The surface that this 63-residue minibinder covers on the acyl-CoA thioesterase FadM from Paracoccaceae includes the edge of a strand, a neighbouring helix and the loops around them. The binder lays its own strand along that edge and rests its third helix against the largely nonpolar patch beside it. Every structure and every effect on binding described here is computed rather than measured.

The target sequence is: MQPMRFIVGSRDCDELGHLNVSGYIYYCNRAGSAFMRDIGWPPGQGNGGRRYSFAAVHVVSDYLAEVREGQAILVRAGVAKIGGKSVTFDNRITLEDGTPVFRSLWKSALMDLDTRRAVEVPDDLRSALEVGLVARYWGK

The starting binder is: MSFRLEVDLSGLNEEMDKEFEKALEENPEFKEYLKKNGLSTKNPSPYEKQFYLIMYKFWKKMQ

Predicted starting complex, target first:
């Protein structure tokens, strides 16, 4: 998947000019939403008439380096694992030179928006998500 | 300096609306952060609420 590029703005930073803790997550969500739209499954909207959405159940984030206002970042949305009723998303941020600054794993249940229950990942969604499976060659 | 933060959301869905409203009401600086980034807090979708609440939980751990 092609990364999304952002310039970190002052509105994303704390008083010291560093990207705040929530800002890393914000940029990852923008890339994740774009990834889901690109594979035909826009957030909050069914594919094939199904009203499904992912609900995060566990999020772990590694803050590997500080990012300052004005720096460019590359954000990669990916898929670490496709389970039965869940998907683990793998989001990474680097500087343009490849320096790792952030990694986040999001275990998410696939929820039916009408019944509010977890459902099996259907075969068409599973196949769509497979294009985003991170190889171990992200290797960082 | 590197560090790890994590949140468990497995019980959240039933209380998400209440937790979201409480987070914004009790933390005006976080509400202002969302506004500065062009993120509307008026009538957010369930997906948006979840996302903002996750951002809040990580932000709160650093307060």
């Amino acid at each position: 998947m092609q990364p999304m590029r952002f310039i970190v703005g002052s509105r994303d930073c704390d008083e010291l000019g560093h990207l705040n803790v929530s800002g890393y997550i914000y940029y990852c969500n923008r890339a994740g939403s774009a990834f889901m739209r690109d594979i035909g499954w826009p957030p909050g909207q069914g594919n094939g008439g199904r009203r499904y959405s992912f609900a995060a159940v566990h999020v772990v984030s590694d803050y590997l380096a500080e990012v300052r206002e004005g720096q460019a970042i590359l954000v990669r949305a990916g898929v670490a694992k496709i389970g039965g009723k869940s998907v683990t998303f793998d989001n990474r941020i680097t500087l343009e030179d490849g320096t790792p600054v952030f990694r986040s794993l999001w275990k998410s249940a696939l929820m039916d928006l009408d019944t509010r229950r977890a459902v099996e990942v259907p075969d068409d969604l599973r196949s769509a998500l497979e294009v985003g499976l991170v190889a171990r060659y992200w290797g960082k | 300096m590197s560090f790890r933060l994590e949140v468990d959301l497995s019980g959240l869905n039933e209380e998400m609306d209440k937790e979201f409203e409480k987070a914004l009401e009790e933390n005006p600086e976080f509400k202002e952060y969302l506004k500065k980034n062009g993120l509307s807090t008026k009538n957010p979708s369930p997906y948006e609420k979840q996302f903002y609440l996750i951002m809040y939980k990580f932000w709160k751990k650093m307060q």

Each candidate is compared with the baseline, the best design so far.

Would L12F be a predicted gain or loss for binding to the target? Neither one. The binder's loop residue L12 has no steady target contact, whereas F12 lies against the target's S53, A55, M111 and L113. Meanwhile the binder's Q50 loses its hydrogen bond to the backbone of target F54, which may cancel the benefit. The baseline keeps leucine.

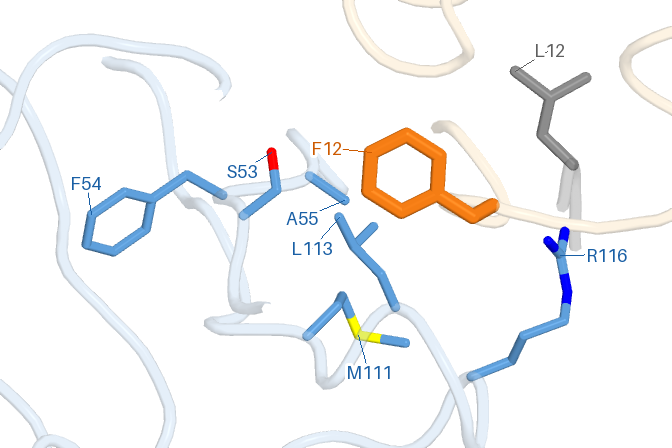
L12F is shown with the old side chain in gray, the new one in orange, and target S53, F54, A55, M111, L113 and R116 in blue. These views use one predicted model apiece and draw its polar contacts as dashes; a bond that most other predictions lack is treated as absent in the text.

Predicted gain, loss or no change from L5F? Loss. In the binder's strand, L5 pairs its backbone with target S61 and leans on target Y63. With phenylalanine, the complex cannot be modelled reliably. The ring may be too bulky to sit there while the strands stay paired.

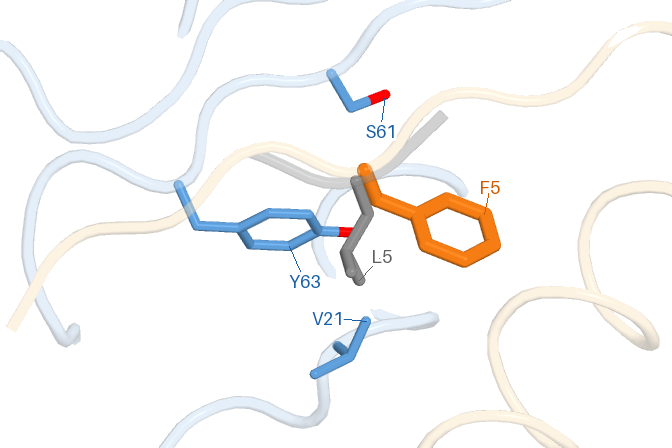
L5F appears with target V21, S61 and Y63.

What is the expected effect of F58Y on binding? It is expected to diminish binding. F58, on the binder's third helix, nestles among target V21, I25, V59, S61 and Y63, and the candidate has no dependable placement. Tyrosine adds only a hydroxyl, which is probably costly to bury in these mostly nonpolar surroundings.

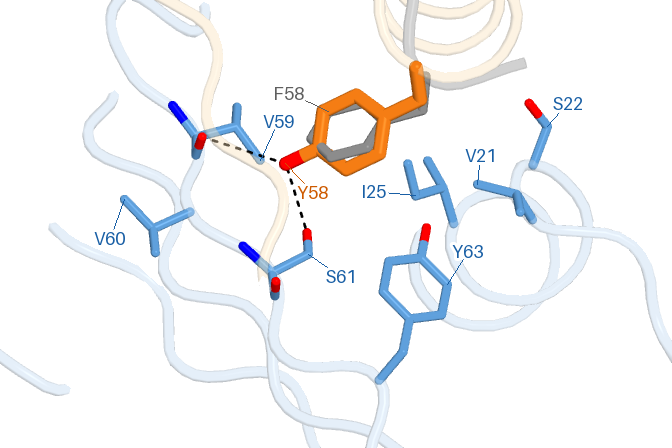
F58Y is drawn with target residues including V21, I25, V59, S61 and Y63.

Were the binder to carry E6Q, how would it be predicted to fare? Likely on par with the baseline, which stays as it is. At this strand position, both side chains hydrogen-bond to target H58 and touch target V60, suggesting that the charge is dispensable. Glutamine adds packing against H58, while a few contacts elsewhere lapse.

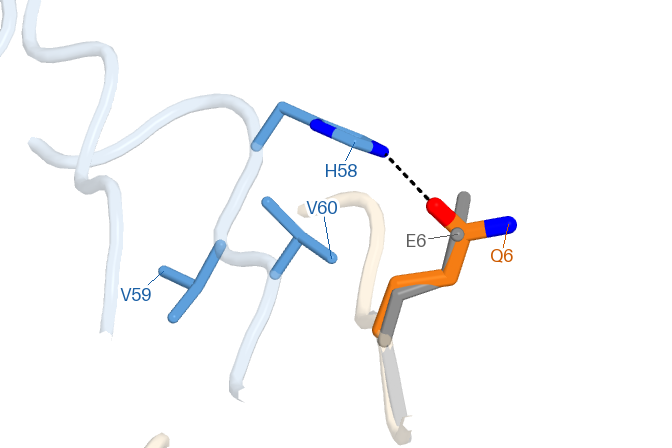
E6Q is shown beside target H58, V59 and V60.

Should R4E be considered an upgrade, a downgrade or a lateral move? A large predicted downgrade. R4, in the binder's strand, lies across target V60 and forms a salt bridge with target D62. Glutamate would set one negative charge beside another, a plausible reason why no convincing complex emerges.

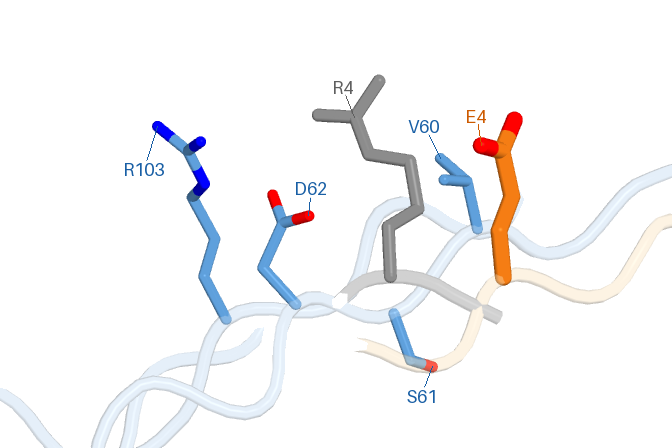
R4E appears with target V60, S61, D62 and R103.

Is the L39W candidate predicted to bind better or less well than the baseline? Less well. The binder's loop residue L39 rests on target Y26, and with tryptophan the binder's position becomes uncertain. Aromatic rings can stack favorably, but this spot may lack room for so large a ring.

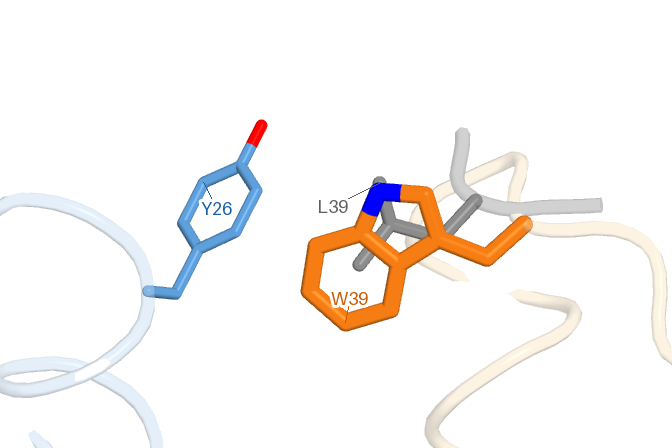
L39W is drawn with target Y26.

Would Q50N be a gain or a loss for predicted binding? A gain, and this candidate becomes the baseline. Q50, on the binder's third helix, hydrogen-bonds to the backbone of target F54 and A56. The shorter asparagine keeps the A56 bond and the contact with target A55, but gives up the F54 bond. Elsewhere, binder D8, P46 and I54 gain contacts with target H58, L113 and A56 respectively, while some others fade. The shorter amide may let the helix settle more comfortably against the target's strand.

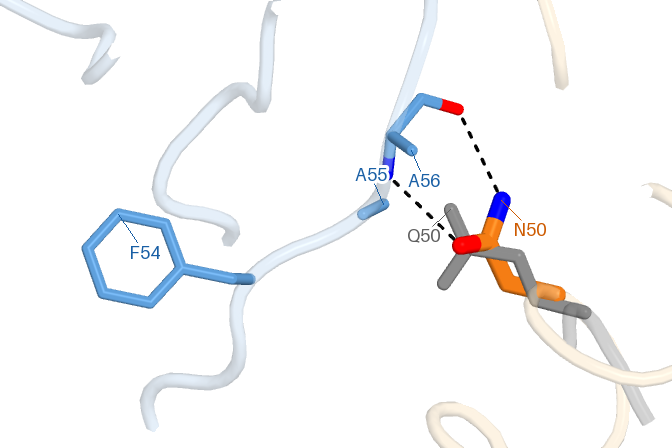
Q50N is shown beside target F54, A55 and A56.

Gain, loss or no change from Y47E? A predicted loss. From the binder's third helix, Y47 hydrogen-bonds to target N29 and presses against target P43. Glutamate instead touches and hydrogen-bonds to target S53, and the binder's K36 and N37 lose their bonds to target R11 and D12. The new polar contact apparently cannot replace a ring that offers both reach and packing surface.

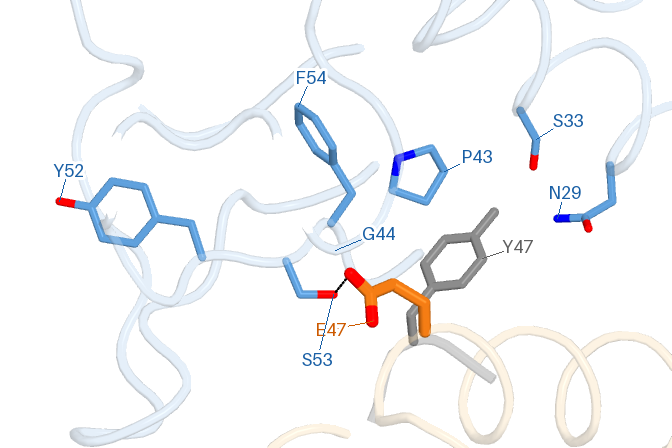
Y47E appears with target residues including N29, P43, G44 and S53.

In short, what effect on binding is expected from N27D? Diminished binding. Neither side chain at this binder loop position has a steady target contact, so direct contacts do not explain the result. The added charge may act indirectly, since binder N37 loses its hold on target D12 and Y26, and binder I54 its contact with target A56.

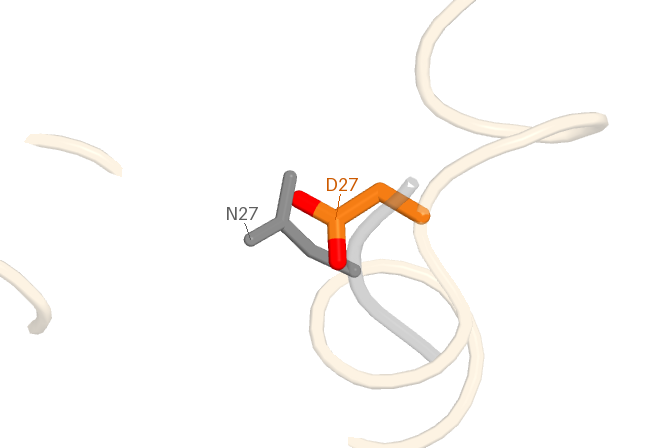
N27D is shown with no target residue near enough to draw.

With F58R, how would the binder fare relative to the baseline? Far worse, by prediction. In this baseline, binder F58 sits against target V59 and S61, and arginine leaves no trustworthy bound arrangement. Burying a charge is generally costlier than burying a hydroxyl, so this result and F58Y both suggest a site that prefers a nonpolar side chain.

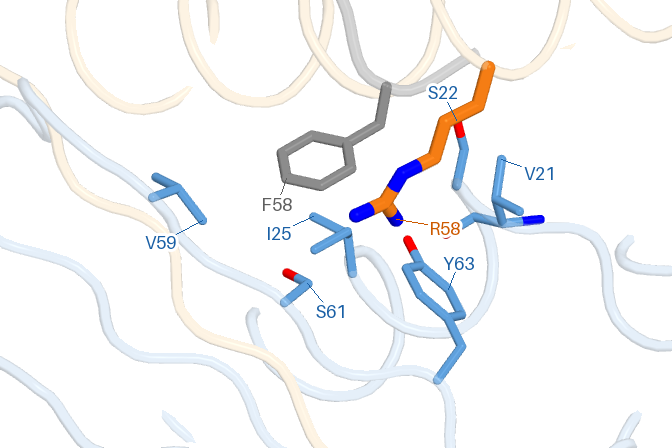
F58R is drawn with target V21, S22, I25, V59, S61 and Y63.

Does M55F count as an upgrade or a downgrade from the baseline? A steep downgrade in predicted binding. M55, on the binder's third helix, fits against target S22, I25 and Y26, and its backbone hydrogen-bonds to S22. The candidate cannot be placed with confidence. Flexible methionine can presumably follow the contour of the target's helix where a rigid ring cannot.

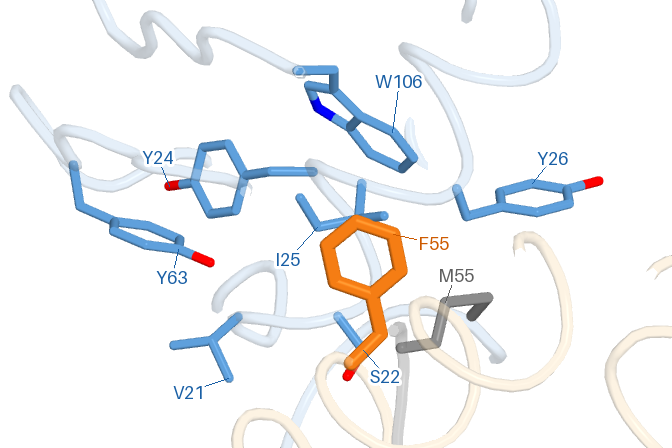
M55F appears with target residues including S22, I25, Y26 and W106.

On the present baseline, is L12F predicted to make the binder hold the target better or less well? Far better, and the replacement is carried forward alongside Q50N. Where binder L12 has no steady contact, F12 settles against target S53, F54, A55, M111 and L113, and its backbone hydrogen-bonds to target R116. Binder V7 and D8 also gain hydrogen bonds to target H58, although binder S10 loses its pairing with target V57.

The same replacement is neutral in the starting binder, and the two backgrounds differ only by Q50N. One reading is that glutamine and the ring compete for space near target F54, whereas asparagine leaves room for the ring.

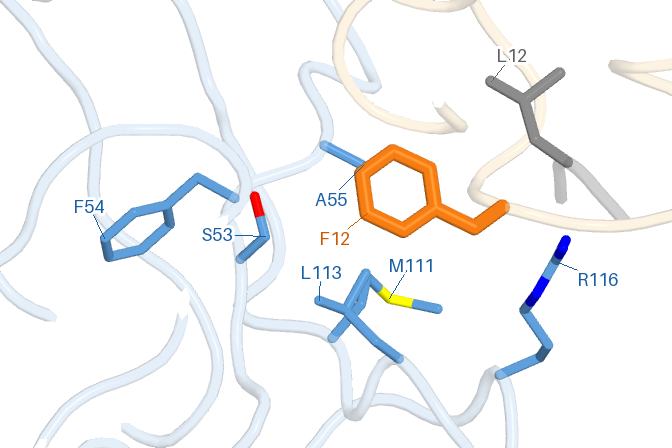
L12F is shown with target S53, F54, A55, M111, L113 and R116.

Would I54V be a predicted gain or loss? A loss. I54, on the binder's third helix, reaches target I25, A56, V59 and W106. Valine, one carbon smaller, keeps only V59 and W106, and probably leaves this hydrophobic hollow underfilled.

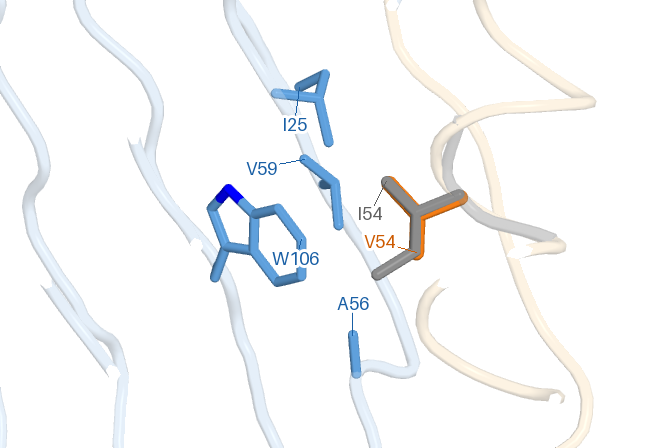
I54V is drawn with target I25, A56, V59 and W106.

Gain, loss or no change from L9W? A large predicted loss. L9, in the binder's strand, contacts target A56 and V57 and pairs its backbone with V57. Tryptophan yields no reliable complex, perhaps because its bulk pries this end of the strand away from the target.

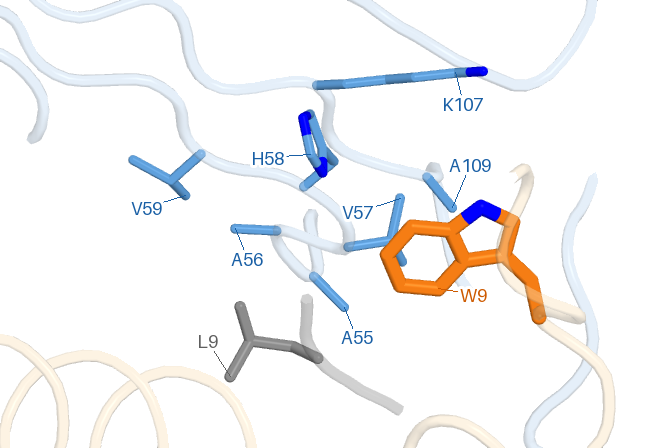
L9W appears with target residues including A55, A56, V57 and V59.

What is R4K expected to do to binding? Diminish it greatly. Binder K4 keeps both the contact with target V60 and the salt bridge with target D62, so the local contacts do not explain the drop. Farther along, binder V7, L9 and F12 lose contacts with target H58, A56 and F54 respectively. Arginine's broad, flat tip may steady the strand in a way that positive charge alone does not.

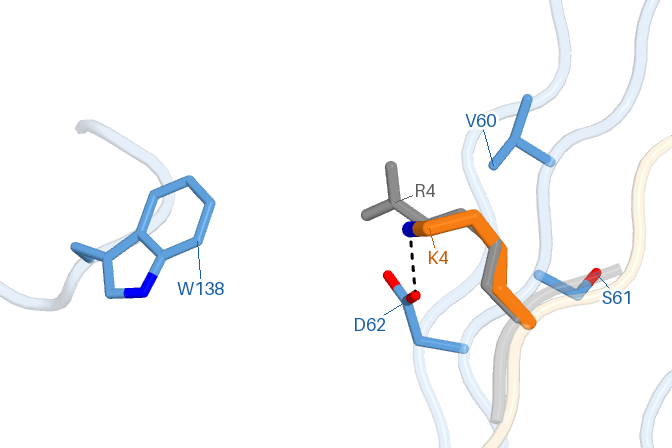
R4K is shown beside target V60, S61, D62 and W138.

Were the binder to carry W59Y, how would its predicted binding compare with the baseline's? Likely far worse. W59, on the binder's third helix, only grazes target S22, yet with tyrosine no clear binding position is found. So slight a contact does not account for this, and the tryptophan may instead support the binder's own fold.

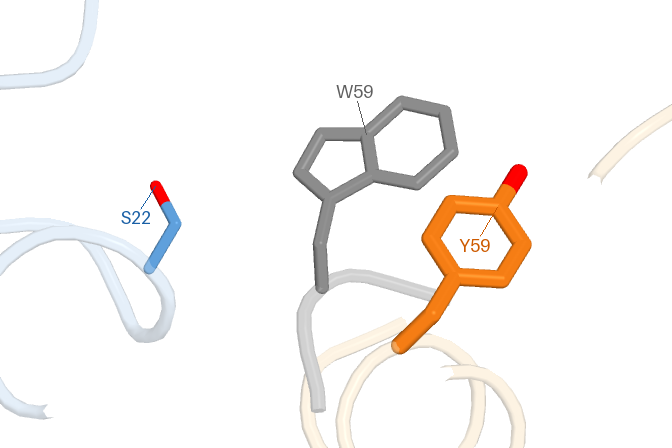
W59Y is drawn with target S22.

Should F12V be considered a step up, down or sideways? A long step down in predicted binding. Valine in the binder's loop makes no lasting target contact, giving up the ring's packing against target S53, F54, A55, M111 and L113 and the backbone bond to target R116. Leucine also fails to engage this patch, so it seems to take the ring's size and shape as well as its hydrophobicity.

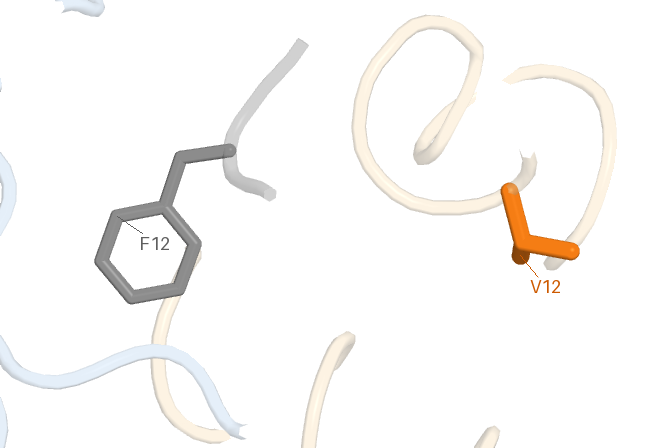
F12V is shown in close-up.

Is the F3R candidate modelled to bind better or less well than the baseline? Much less well. F3, at the start of the binder's strand, both pairs its backbone with target Y63 and packs against it. Arginine preserves the backbone bond but loses the packing, and several contacts elsewhere rearrange. The aromatic contact probably helps pin down this end of the strand.

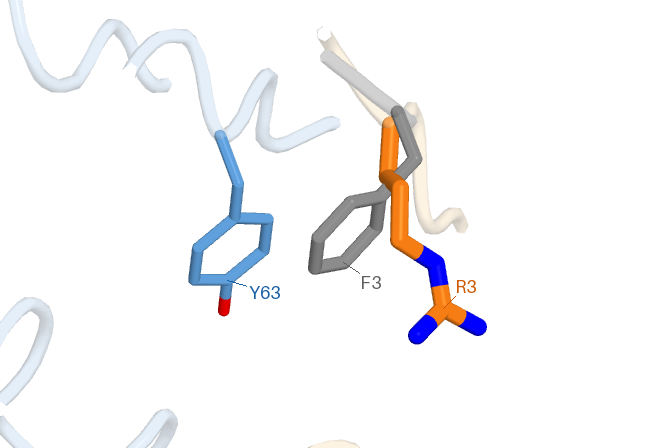
F3R appears beside target Y63.

Would Y33F be a gain or a loss for binding? A large predicted loss. Y33, on the binder's second helix, touches target N20, whereas F33 touches target S22 instead. Binder V7 and D8 lose their hydrogen bonds to target H58, and binder F12 its contact with target S53. The hydroxyl may help orient the helix at this polar spot, but it makes no steady hydrogen bond to the target in the baseline, so the cause is uncertain.

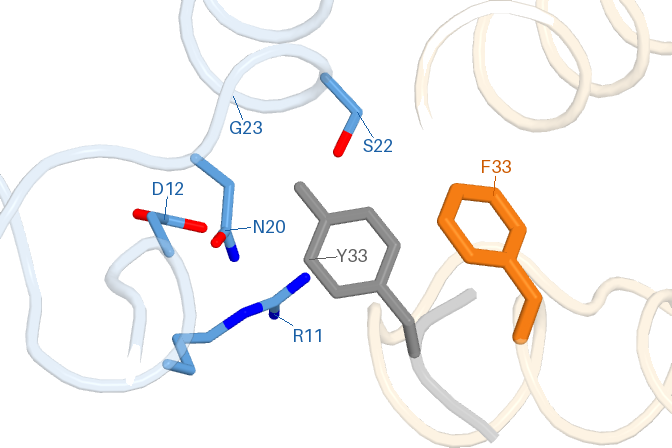
Y33F is drawn with target R11, D12, N20, S22 and G23.

The best design overall is L12F+Q50N, which has a confidently modelled interface and is predicted to bind far better than the start. Its sequence is: MSFRLEVDLSGFNEEMDKEFEKALEENPEFKEYLKKNGLSTKNPSPYEKNFYLIMYKFWKKMQ

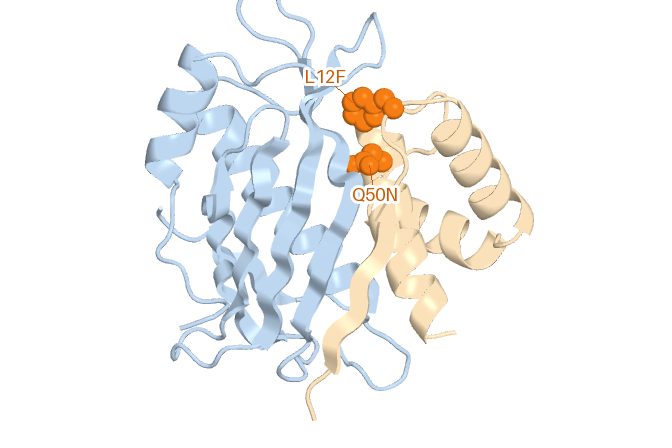
The whole final complex shows the target in pale blue and the binder in pale orange, with the side chains of L12F+Q50N as orange spheres.

Against this target, the predictions favor a binder strand that pairs with the target's edge from V57 to Y63. On that binder strand, they favor an aromatic F3 against target Y63, arginine specifically at position 4 opposite target D62, and leucines over larger rings at 5 and 9. Position 6 accepts either glutamate or glutamine as a partner for target H58. Beyond the strand, they favor phenylalanine at binder position 12, on the patch around target A55, M111 and L113, together with the short amide of binder N50 bonded to the backbone of target A56. The ring's predicted benefit appears with asparagine at 50 and is absent with glutamine.

On the binder's third helix, the predictions favor closely fitting nonpolar side chains, I54, M55 and F58, over target I25, Y26, V59 and W106, with binder Y47 reaching target N29. They also favor keeping the binder's N27, Y33, L39 and W59, although these touch the target little or not at all. What they disfavor in the binder is a hydroxyl or charge at 58, a negative charge at 4, 27 or 47, a bulky ring at 5, 9, 39 or 55, and trimming down to valine at 12 or 54.